Researcher: The target is a DUF1823 domain-containing protein from Cyanobacteriota.

Target sequence: MGITITDELLWAILKDELSDAEANALVWQALGYVWDEAQSCWKTDLVAPEWRQDYPEPPDFIASRPATVKLTRSIPAPYKQLLKEELGFAGYSINELVPRKTRRATMTNWLLAYRRSQQD

Starting minibinder: SKKYFIIKKITMDEDGDVYLEYKTEDGEENELFNALFIKEDEKVIKKLVKKYGKKGKEIEITKKELEKIVKEVKEEEKKKKQ

Predicted structure:
Amino acid sequence: MGITITDELLWAILKDELSDAEANALVWQALGYVWDEAQSCWKTDLVAPEWRQDYPEPPDFIASRPATVKLTRSIPAPYKQLLKEELGFAGYSINELVPRKTRRATMTNWLLAYRRSQQD
Amino acid sequence: SKKYFIIKKITMDEDGDVYLEYKTEDGEENELFNALFIKEDEKVIKKLVKKYGKKGKEIEITKKELEKIVKEVKEEEKKKKQ
């Protein structure tokens, strides 16, 4: 199951044009979480063991610092700068500390890394 | 009364990426990696690490002190382009 991650979609996250719920859903889907409507539960058989063990239900990456930290740390080393290198995102000023924005940007960089890994 | 953010911890991984644990003025805690900073702020972070970056050391920075460091980085960049 693949999702299509376009530059336009990624910029929509950065520009606050995608909601928190929509941004979370993209990351959840890429991680392999599938909502089973008939059973009203999350199916995690496609989710890596280290994620499903900690998160049998997918976390809110914007509200949960531990979830955001795990996501940040999971970005492969070659892909940690993709927001700037591929998307041209200038970043945020250090003196403007807005965790919601920075966590959404983390999710965007993770989705870029995911997209790049699908191209291998 | 001072207003500032607290950089609680600065970490550098094996690839040279810098991570900040910080606390906002209203008490919310977060962790950033340097890919989220503008180019000038990345140099500010590197200068902070150089100036204060002992392992495990909590750093408190006023907004005025941060502005001073930003100004120093801008002046250094201007001299490079002369």
């Amino acid at each position: 199951m693949g999702i299509t991650i376009t530059d336009e979609l990624l910029w929509a996250i950065l520009k606050d044009e995608l909601s928190d719920a929509e941004a979370n859903a993209l990351v959840w889907q890429a991680l392999g979480y599938v909502w089973d409507e008939a059973q009203s539960c999350w199916k995690t058989d496609l989710v890596a063991p280290e994620w499903r063990q900690d998160y049998p239900e997918p976390p809110d990456f914007i509200a949960s610092r531990p979830a955001t930290v795990k996501l940040t740390r999971s970005i492969p080393a070659p892909y940690k700068q993709l927001l700037k290198e591929e998307l041209g995102f200038a970043g945020y000023s250090i003196n403007e500390l807005v965790p919601r924005k920075t966590r959404r940007a983390t999710m965007t960089n993770w989705l870029l890394a995911y997209r790049r890994s699908q191209q291998d | 009364s001072k207003k500032y953010f607290i950089i609680k911890k600065i970490t550098m991984d094996e690839d040279g990426d810098v991570y900040l644990e910080y606390k906002t003025e209203d008490g919310e805690e977060n962790e950033l990696f340097n890919a989220l900073f503008i180019k000038e702020d990345e140099k500010v972070i590197k200068k902070l690490v150089k100036k204060y970056g002992k392992k495990g050391k909590e750093i408190e920075i006023t907004k005025k002190e941060l502005e001073k460091i930003v100004k120093e980085v801008k002046e250094e960049e201007k001299k490079k382009k002369q």

Modeller: Every structure and outcome here is a computed prediction, untested by experiment.

Researcher: The first round changes the binder's loop after strand 3: leucine 36 to methionine and phenylalanine 37 to tyrosine. What happens?

Modeller: The pair is expected to hurt. Originally, Leu36 lies against the target's Thr102 and Ala105 and pairs its backbone with Tyr92, while Phe37 touches the target's Ile94. The variant cannot be placed confidently, so its contacts offer no explanation.

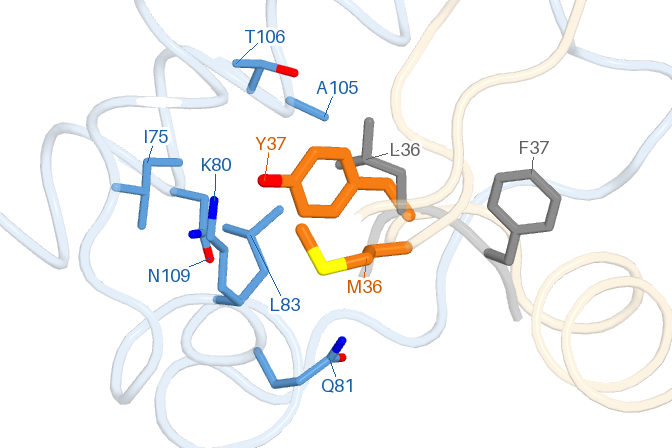
Binder replacements Leu36 to Met and Phe37 to Tyr near target Leu83 and Ala105, with old side chains gray, new ones orange and target residues blue. Each close-up shows one of several predicted models, with close polar atoms joined by dashes; the discussion ignores those that don't recur across predictions.

Researcher: What about tyrosine 22 to valine in strand 2, with phenylalanine 33 to valine in strand 3?

Modeller: That scores below the incumbent, still the starting design. Tyr22 covers the target's Leu97, and Phe33 its Thr72 and Ile75. Valines may be too short for those surfaces, though no reliable pose emerges to show it.

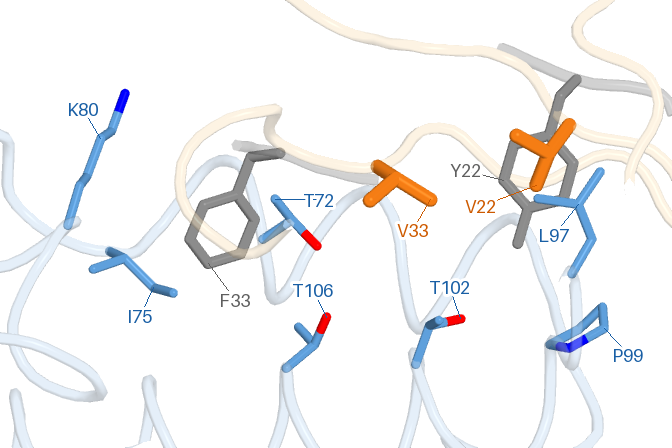
Binder Tyr22 to Val and Phe33 to Val, overlaid on the earlier pose, near target Thr72, Ile75 and Leu97.

Researcher: And isoleucine 38 to histidine, in the loop?

Modeller: It is predicted to be tolerated, with no real gain, so the incumbent stays. Both residues pair backbones with the target's Tyr92. Histidine also hydrogen-bonds to the backbone of the target's Ala90 and Gly91, but the binder's Asp13 loses its salt bridge to target Lys80, perhaps offsetting that.

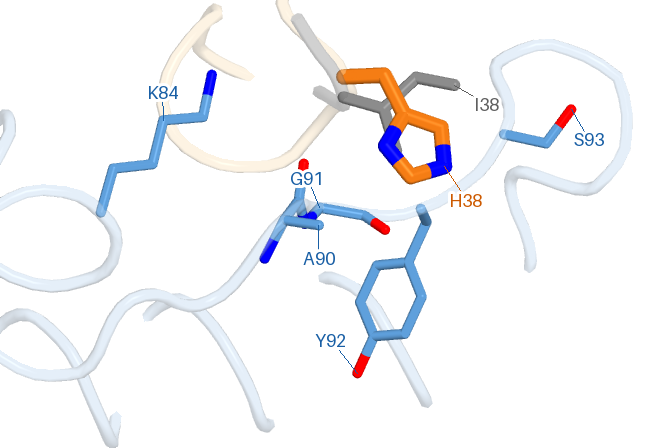
Binder Ile38 to His beside target Ala90, Gly91 and Tyr92.

Researcher: Leucine 36 to histidine, with isoleucine 45 to phenylalanine in helix 1?

Modeller: The predicted effect is negative. A polar ring replaces the leucine beside the target's Ala105, and a bulkier residue replaces the isoleucine touching its Ile94. Either could fit poorly, but the variant's placement is too uncertain to tell.

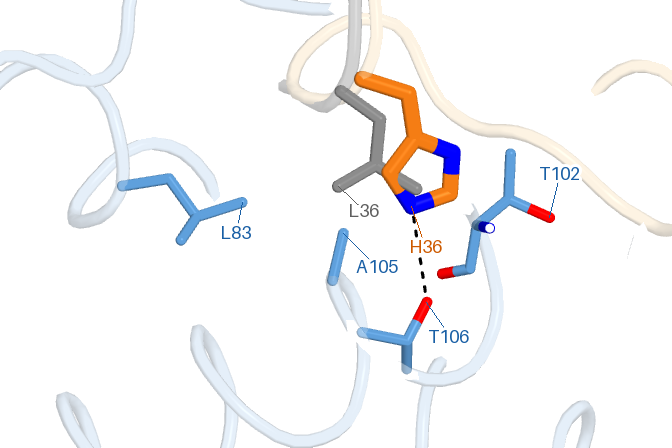
Binder Leu36 to His near target Thr102 and Ala105.

Researcher: How do methionine 12 to isoleucine, in strand 1, and alanine 35 to glycine, in the loop, fare?

Modeller: They score above the incumbent and are carried forward. Neither residue at 12 keeps steady contact with the target. Ala35 rests against the target's Gln81, whereas Gly35 makes a backbone hydrogen bond to its Lys84. Glycine's flexibility may let the loop settle, though either replacement could be responsible.

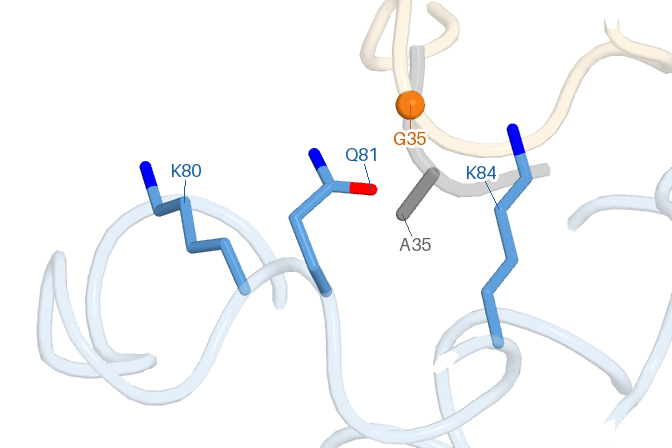
Binder Ala35 to Gly near target Gln81 and Lys84.

Researcher: Phenylalanine 5 to histidine in strand 1, plus glutamate 31 to aspartate in strand 3?

Modeller: These are predicted to be very damaging. Phe5 lies against the target's hydrophobic Ile94 and Leu97, while the more polar histidine holds no lasting contact. Glu31 touches the target's Val69 and forms a salt bridge with Arg73; the shorter aspartate pairs with its Arg65 instead. Both losses could matter.

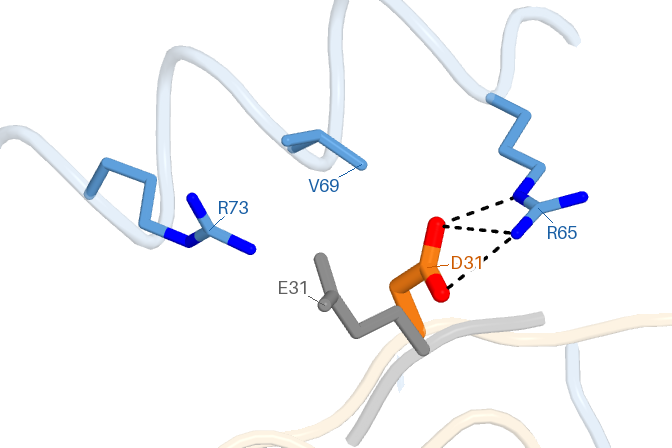
Binder Glu31 to Asp among target Arg65, Val69 and Arg73.

Researcher: Take isoleucine 38 to asparagine, together with leucine 66 to phenylalanine in helix 2.

Modeller: The predicted effect is positive, giving a new incumbent. Asn38 keeps the backbone pairing with the target's Tyr92, and Phe66, like leucine, meets its Ile94. The binder's Phe33 also gains contact with target Thr106 and Asn109, although Gly35 loses its hydrogen bond. The complex may seat better, but the credit cannot be divided.

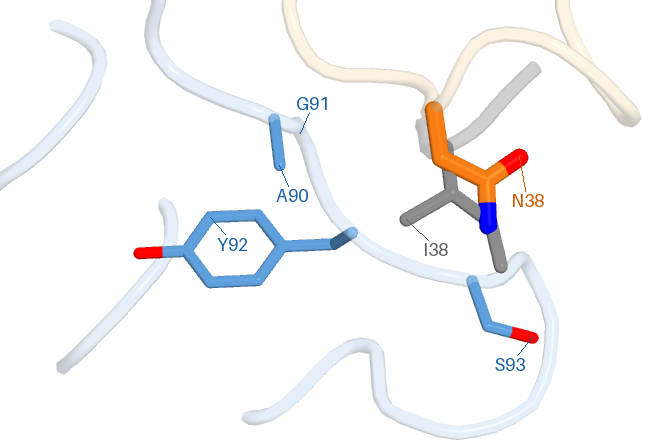
Binder Ile38 to Asn beside target Gly91 and Tyr92.

Researcher: What comes of threonine 24 to valine in strand 2 and glutamate 42 to tyrosine in helix 1?

Modeller: They are expected to hurt badly. Thr24 sits against the target's Pro99, which valine only grazes. Glu42 hydrogen-bonds to the target's Gln81 and forms a salt bridge with Lys84; neutral tyrosine keeps neither. The missing charge plausibly contributes.

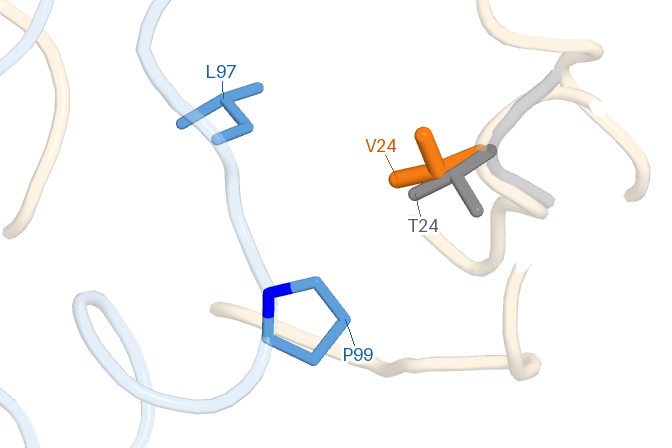
Binder Thr24 to Val near target Leu97 and Pro99.

Researcher: Glycine 35 to glutamate, and aspartate 41 to glutamate in helix 1?

Modeller: That variant scores far below the incumbent. Glu35 engages the target's Gln81 and Lys84, which glycine now only brushes. However, Glu41 lacks aspartate's hydrogen bond to the backbone of target Ile94, and the binder's Phe33 loses its recent gains. The longer acid may overshoot that backbone.

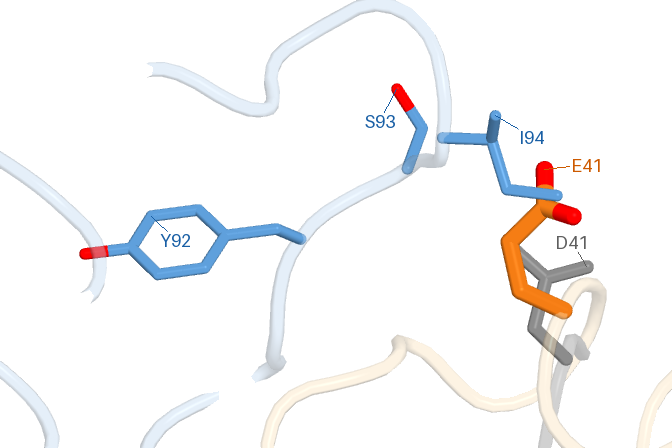
Binder Asp41 to Glu near target Ser93 and Ile94.

Researcher: And glutamate 42 to asparagine alone?

Modeller: It is predicted to be damaging. Shorter and uncharged, asparagine gives up glutamate's bonds to the target's Gln81 and Lys84, even as the binder's Gly35 regains its bond to that lysine. This suggests the position needs an acid with reach.

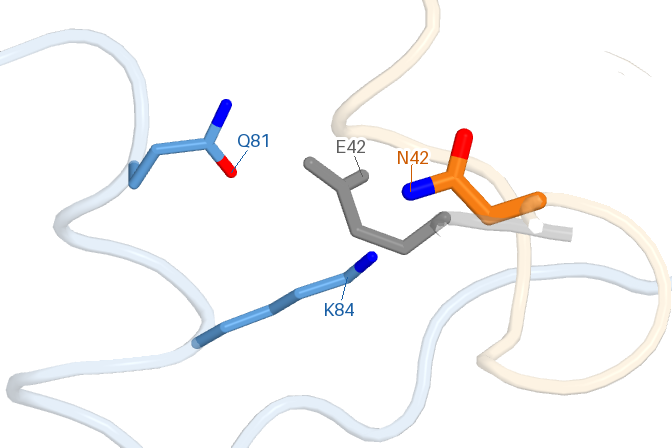
Binder Glu42 to Asn near target Gln81 and Lys84.

Researcher: What do glutamate 31 to lysine and phenylalanine 33 to serine do?

Modeller: The predicted effect is strongly negative, and no dependable pose is found. Lysine puts positive charge where glutamate pairs with the target's Arg73. Serine removes a ring spanning the target's Thr72, Ile75, Lys80, Thr106 and Asn109. Repulsion and lost burial are both plausible causes.

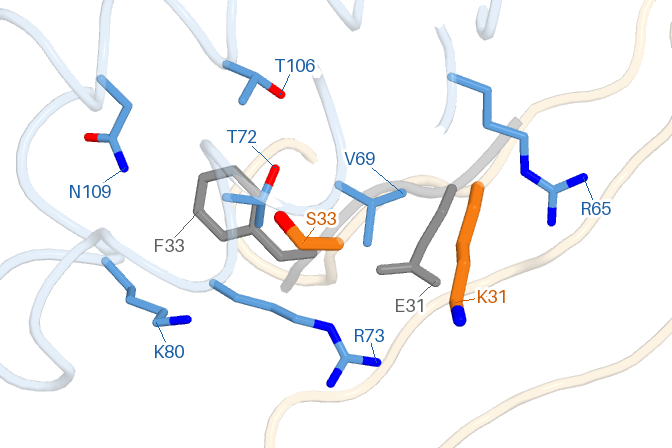
Binder Glu31 to Lys and Phe33 to Ser near target Thr72, Arg73 and Thr106.

Researcher: Staying in strand 3, glutamate 28 to lysine and glutamate 31 to valine?

Modeller: They are expected to hurt a great deal. Glu28 touches the target's Pro99, and Glu31 its Val69 and Arg73; neither replacement stays in contact. Making this strand more positive probably suits the arginine-rich target surface poorly.

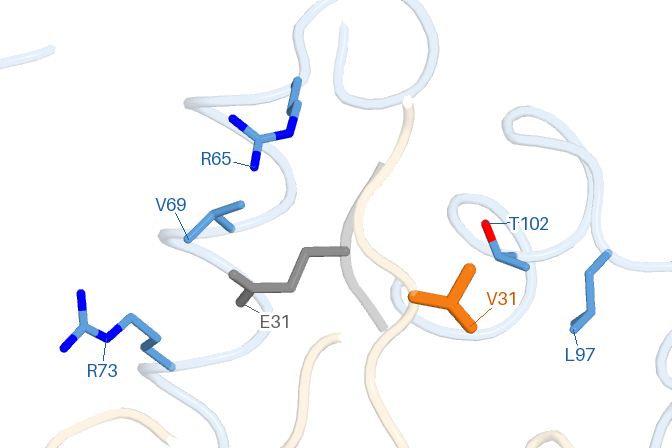
Binder Glu31 to Val near target Arg65, Val69 and Arg73.

Researcher: Aspartate 17 to alanine in strand 2, with phenylalanine 37 to methionine?

Modeller: The pair scores level with the incumbent and is not kept. Alanine drops the salt bridge to the target's Lys80, suggesting it is dispensable here. Methionine, also hydrophobic, preserves phenylalanine's contact with target Ile94 and the backbone hydrogen bond to Lys84.

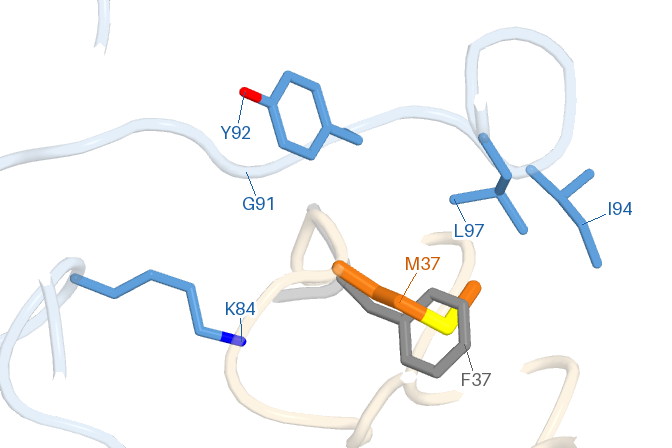
Binder Phe37 to Met near target Lys84 and Ile94.

Researcher: How about asparagine 30 to alanine, in strand 3?

Modeller: It is predicted to be advantageous and joins the incumbent. Alanine gives up hydrogen bonds to the target's Thr102 and Arg103 but still touches Pro99. Meanwhile the binder's Tyr22 gains contact with that proline and shifts its hydrogen bond from the backbone of target Leu97 to Val98. A smaller neighbour may let the tyrosine fit better.

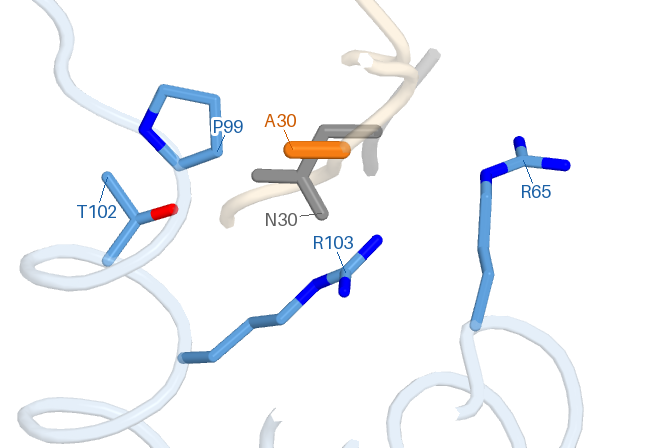
Binder Asn30 to Ala near target Pro99, Thr102 and Arg103.

Researcher: And glutamate 31 to serine by itself?

Modeller: That scores far below the incumbent. In this design Glu31 lies against the target's Val69 without a steady salt bridge, and serine hardly reaches it. Since aspartate, lysine and valine also appear in poor variants, length and negative charge probably both matter.

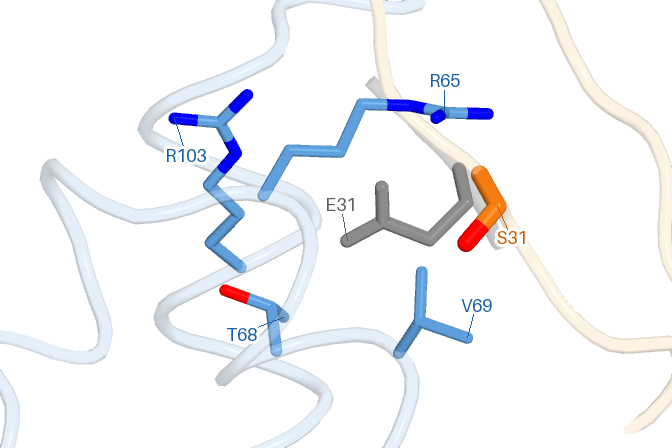
Binder Glu31 to Ser near target Arg65 and Val69.

Researcher: Alanine 30 to valine, with asparagine 38 to lysine?

Modeller: The predicted effect is sharply negative. Position 30 still touches the target's Pro99, and 38 its Gly91 and Tyr92, so direct contacts explain little. The binder's Tyr22 does lose its bond to target Val98, possibly through crowding by valine, but lysine's added charge could also contribute.

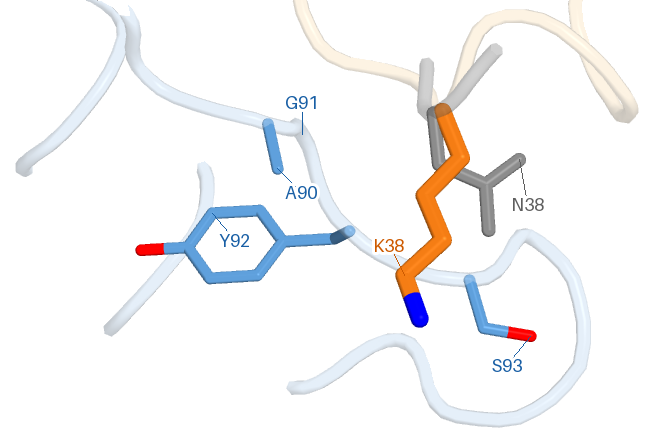
Binder Asn38 to Lys beside target Gly91 and Tyr92.

Researcher: Tyrosine 4 to asparagine, in a loop near the N-terminus, and leucine 32 to isoleucine in strand 3?

Modeller: They are expected to help, and both are kept. Position 4 has no consistent target contact either way. Ile32 retains leucine's contacts with the target's Leu97 and Thr102 and adds Tyr92. Its branching suits a strand and may fill this hydrophobic patch better, though its effect is not isolated.

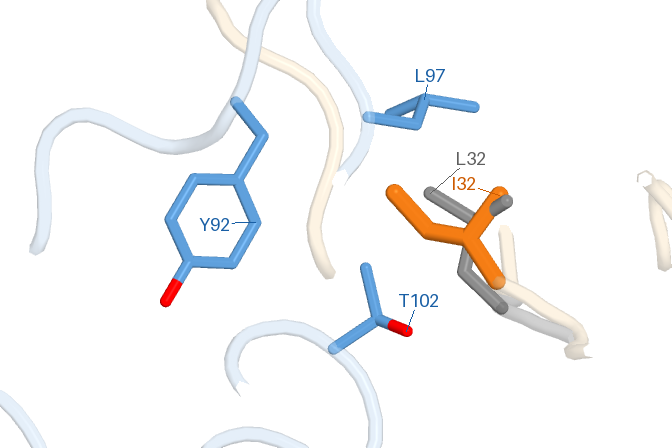
Binder Leu32 to Ile among target Tyr92, Leu97 and Thr102.

Researcher: What about tyrosine 19 to leucine in strand 2, plus aspartate 41 to alanine?

Modeller: The combination is predicted to be highly damaging. Tyr19 lies along the target's Thr72 and Arg73 and hydrogen-bonds to Lys80; leucine loses that bond and only skims the surface. Ala41 still touches the target's Ile94, but has no side chain able to hydrogen-bond to its backbone. New contacts at the binder's Glu31 apparently cannot compensate.

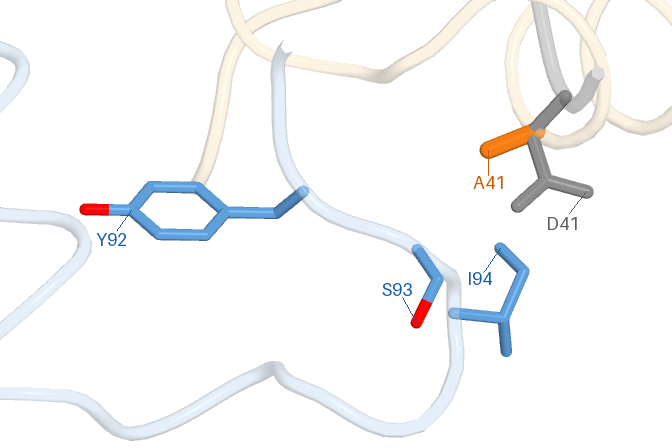
Binder Asp41 to Ala near target Ser93 and Ile94.

Researcher: Phenylalanine 33 to leucine, with glutamate 42 to glutamine?

Modeller: This scores far below the incumbent. Leucine keeps the target's Thr72 and Lys80 but loses Ile75, Thr106 and Asn109. Glutamine touches the target's Lys84 without a salt bridge. Keeping hydrophobicity at 33 and length at 42 seems insufficient without the ring and the charge.

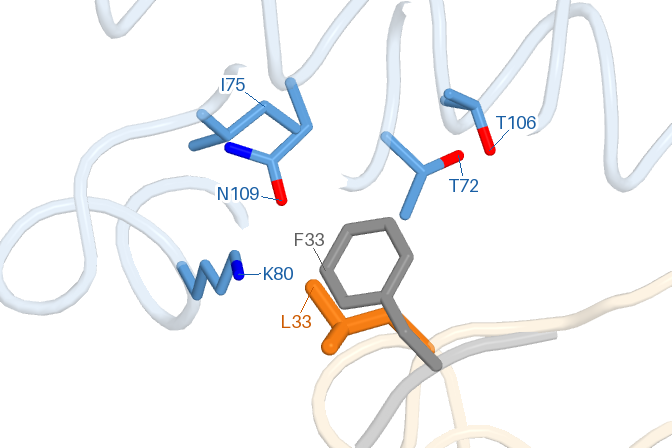
Binder Phe33 to Leu among target Thr72, Ile75, Lys80, Thr106 and Asn109.

Researcher: Which design is best overall?

Modeller: The incumbent carrying Asn4, Ile12, Ala30, Ile32, Gly35, Asn38 and Phe66. It scores far above the start, with a confidently predicted interface.

Final sequence: SKKNFIIKKITIDEDGDVYLEYKTEDGEEAEIFNGLFNKEDEKVIKKLVKKYGKKGKEIEITKKEFEKIVKEVKEEEKKKKQ

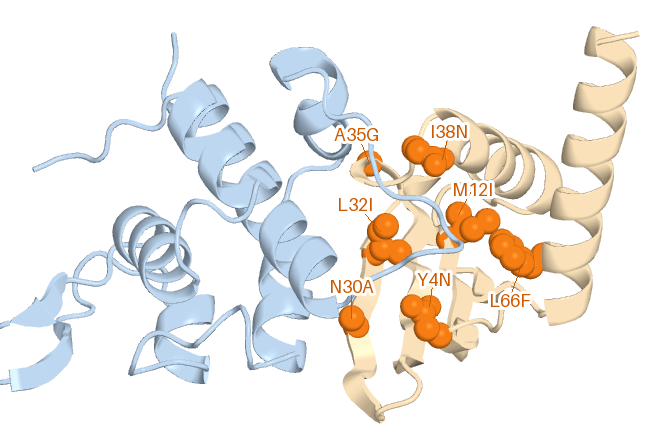
The final complex, with the target pale blue, the binder pale orange and side chains that differ from the start as orange spheres.

Researcher: So what does this target want from a binder?

Modeller: The predictions favor hydrophobic cover for the target's Ile94 and Leu97, supplied by the binder's Phe5, Tyr22, Ile32, Phe37 and Phe66. They also favor aromatic rings at binder positions 19 and 33, around the target's Thr72, and a loop whose backbone pairs with its Tyr92.

Well-placed acids matter too: binder Glu31 near target Val69 and Arg73, Glu42 facing Lys84, and probably Asp41 against the Ile94 backbone. Small residues are favored at binder positions 30 and 35, while 38 accepts isoleucine, histidine or asparagine.

The predictions argue against shrinking those rings, neutralizing or resizing those acids, adding lysines at the interface, or disturbing the binder's Leu36. Only the preferences for Ala30, Glu31 and Glu42 rest on single replacements; the others are less certain because they come from pairs.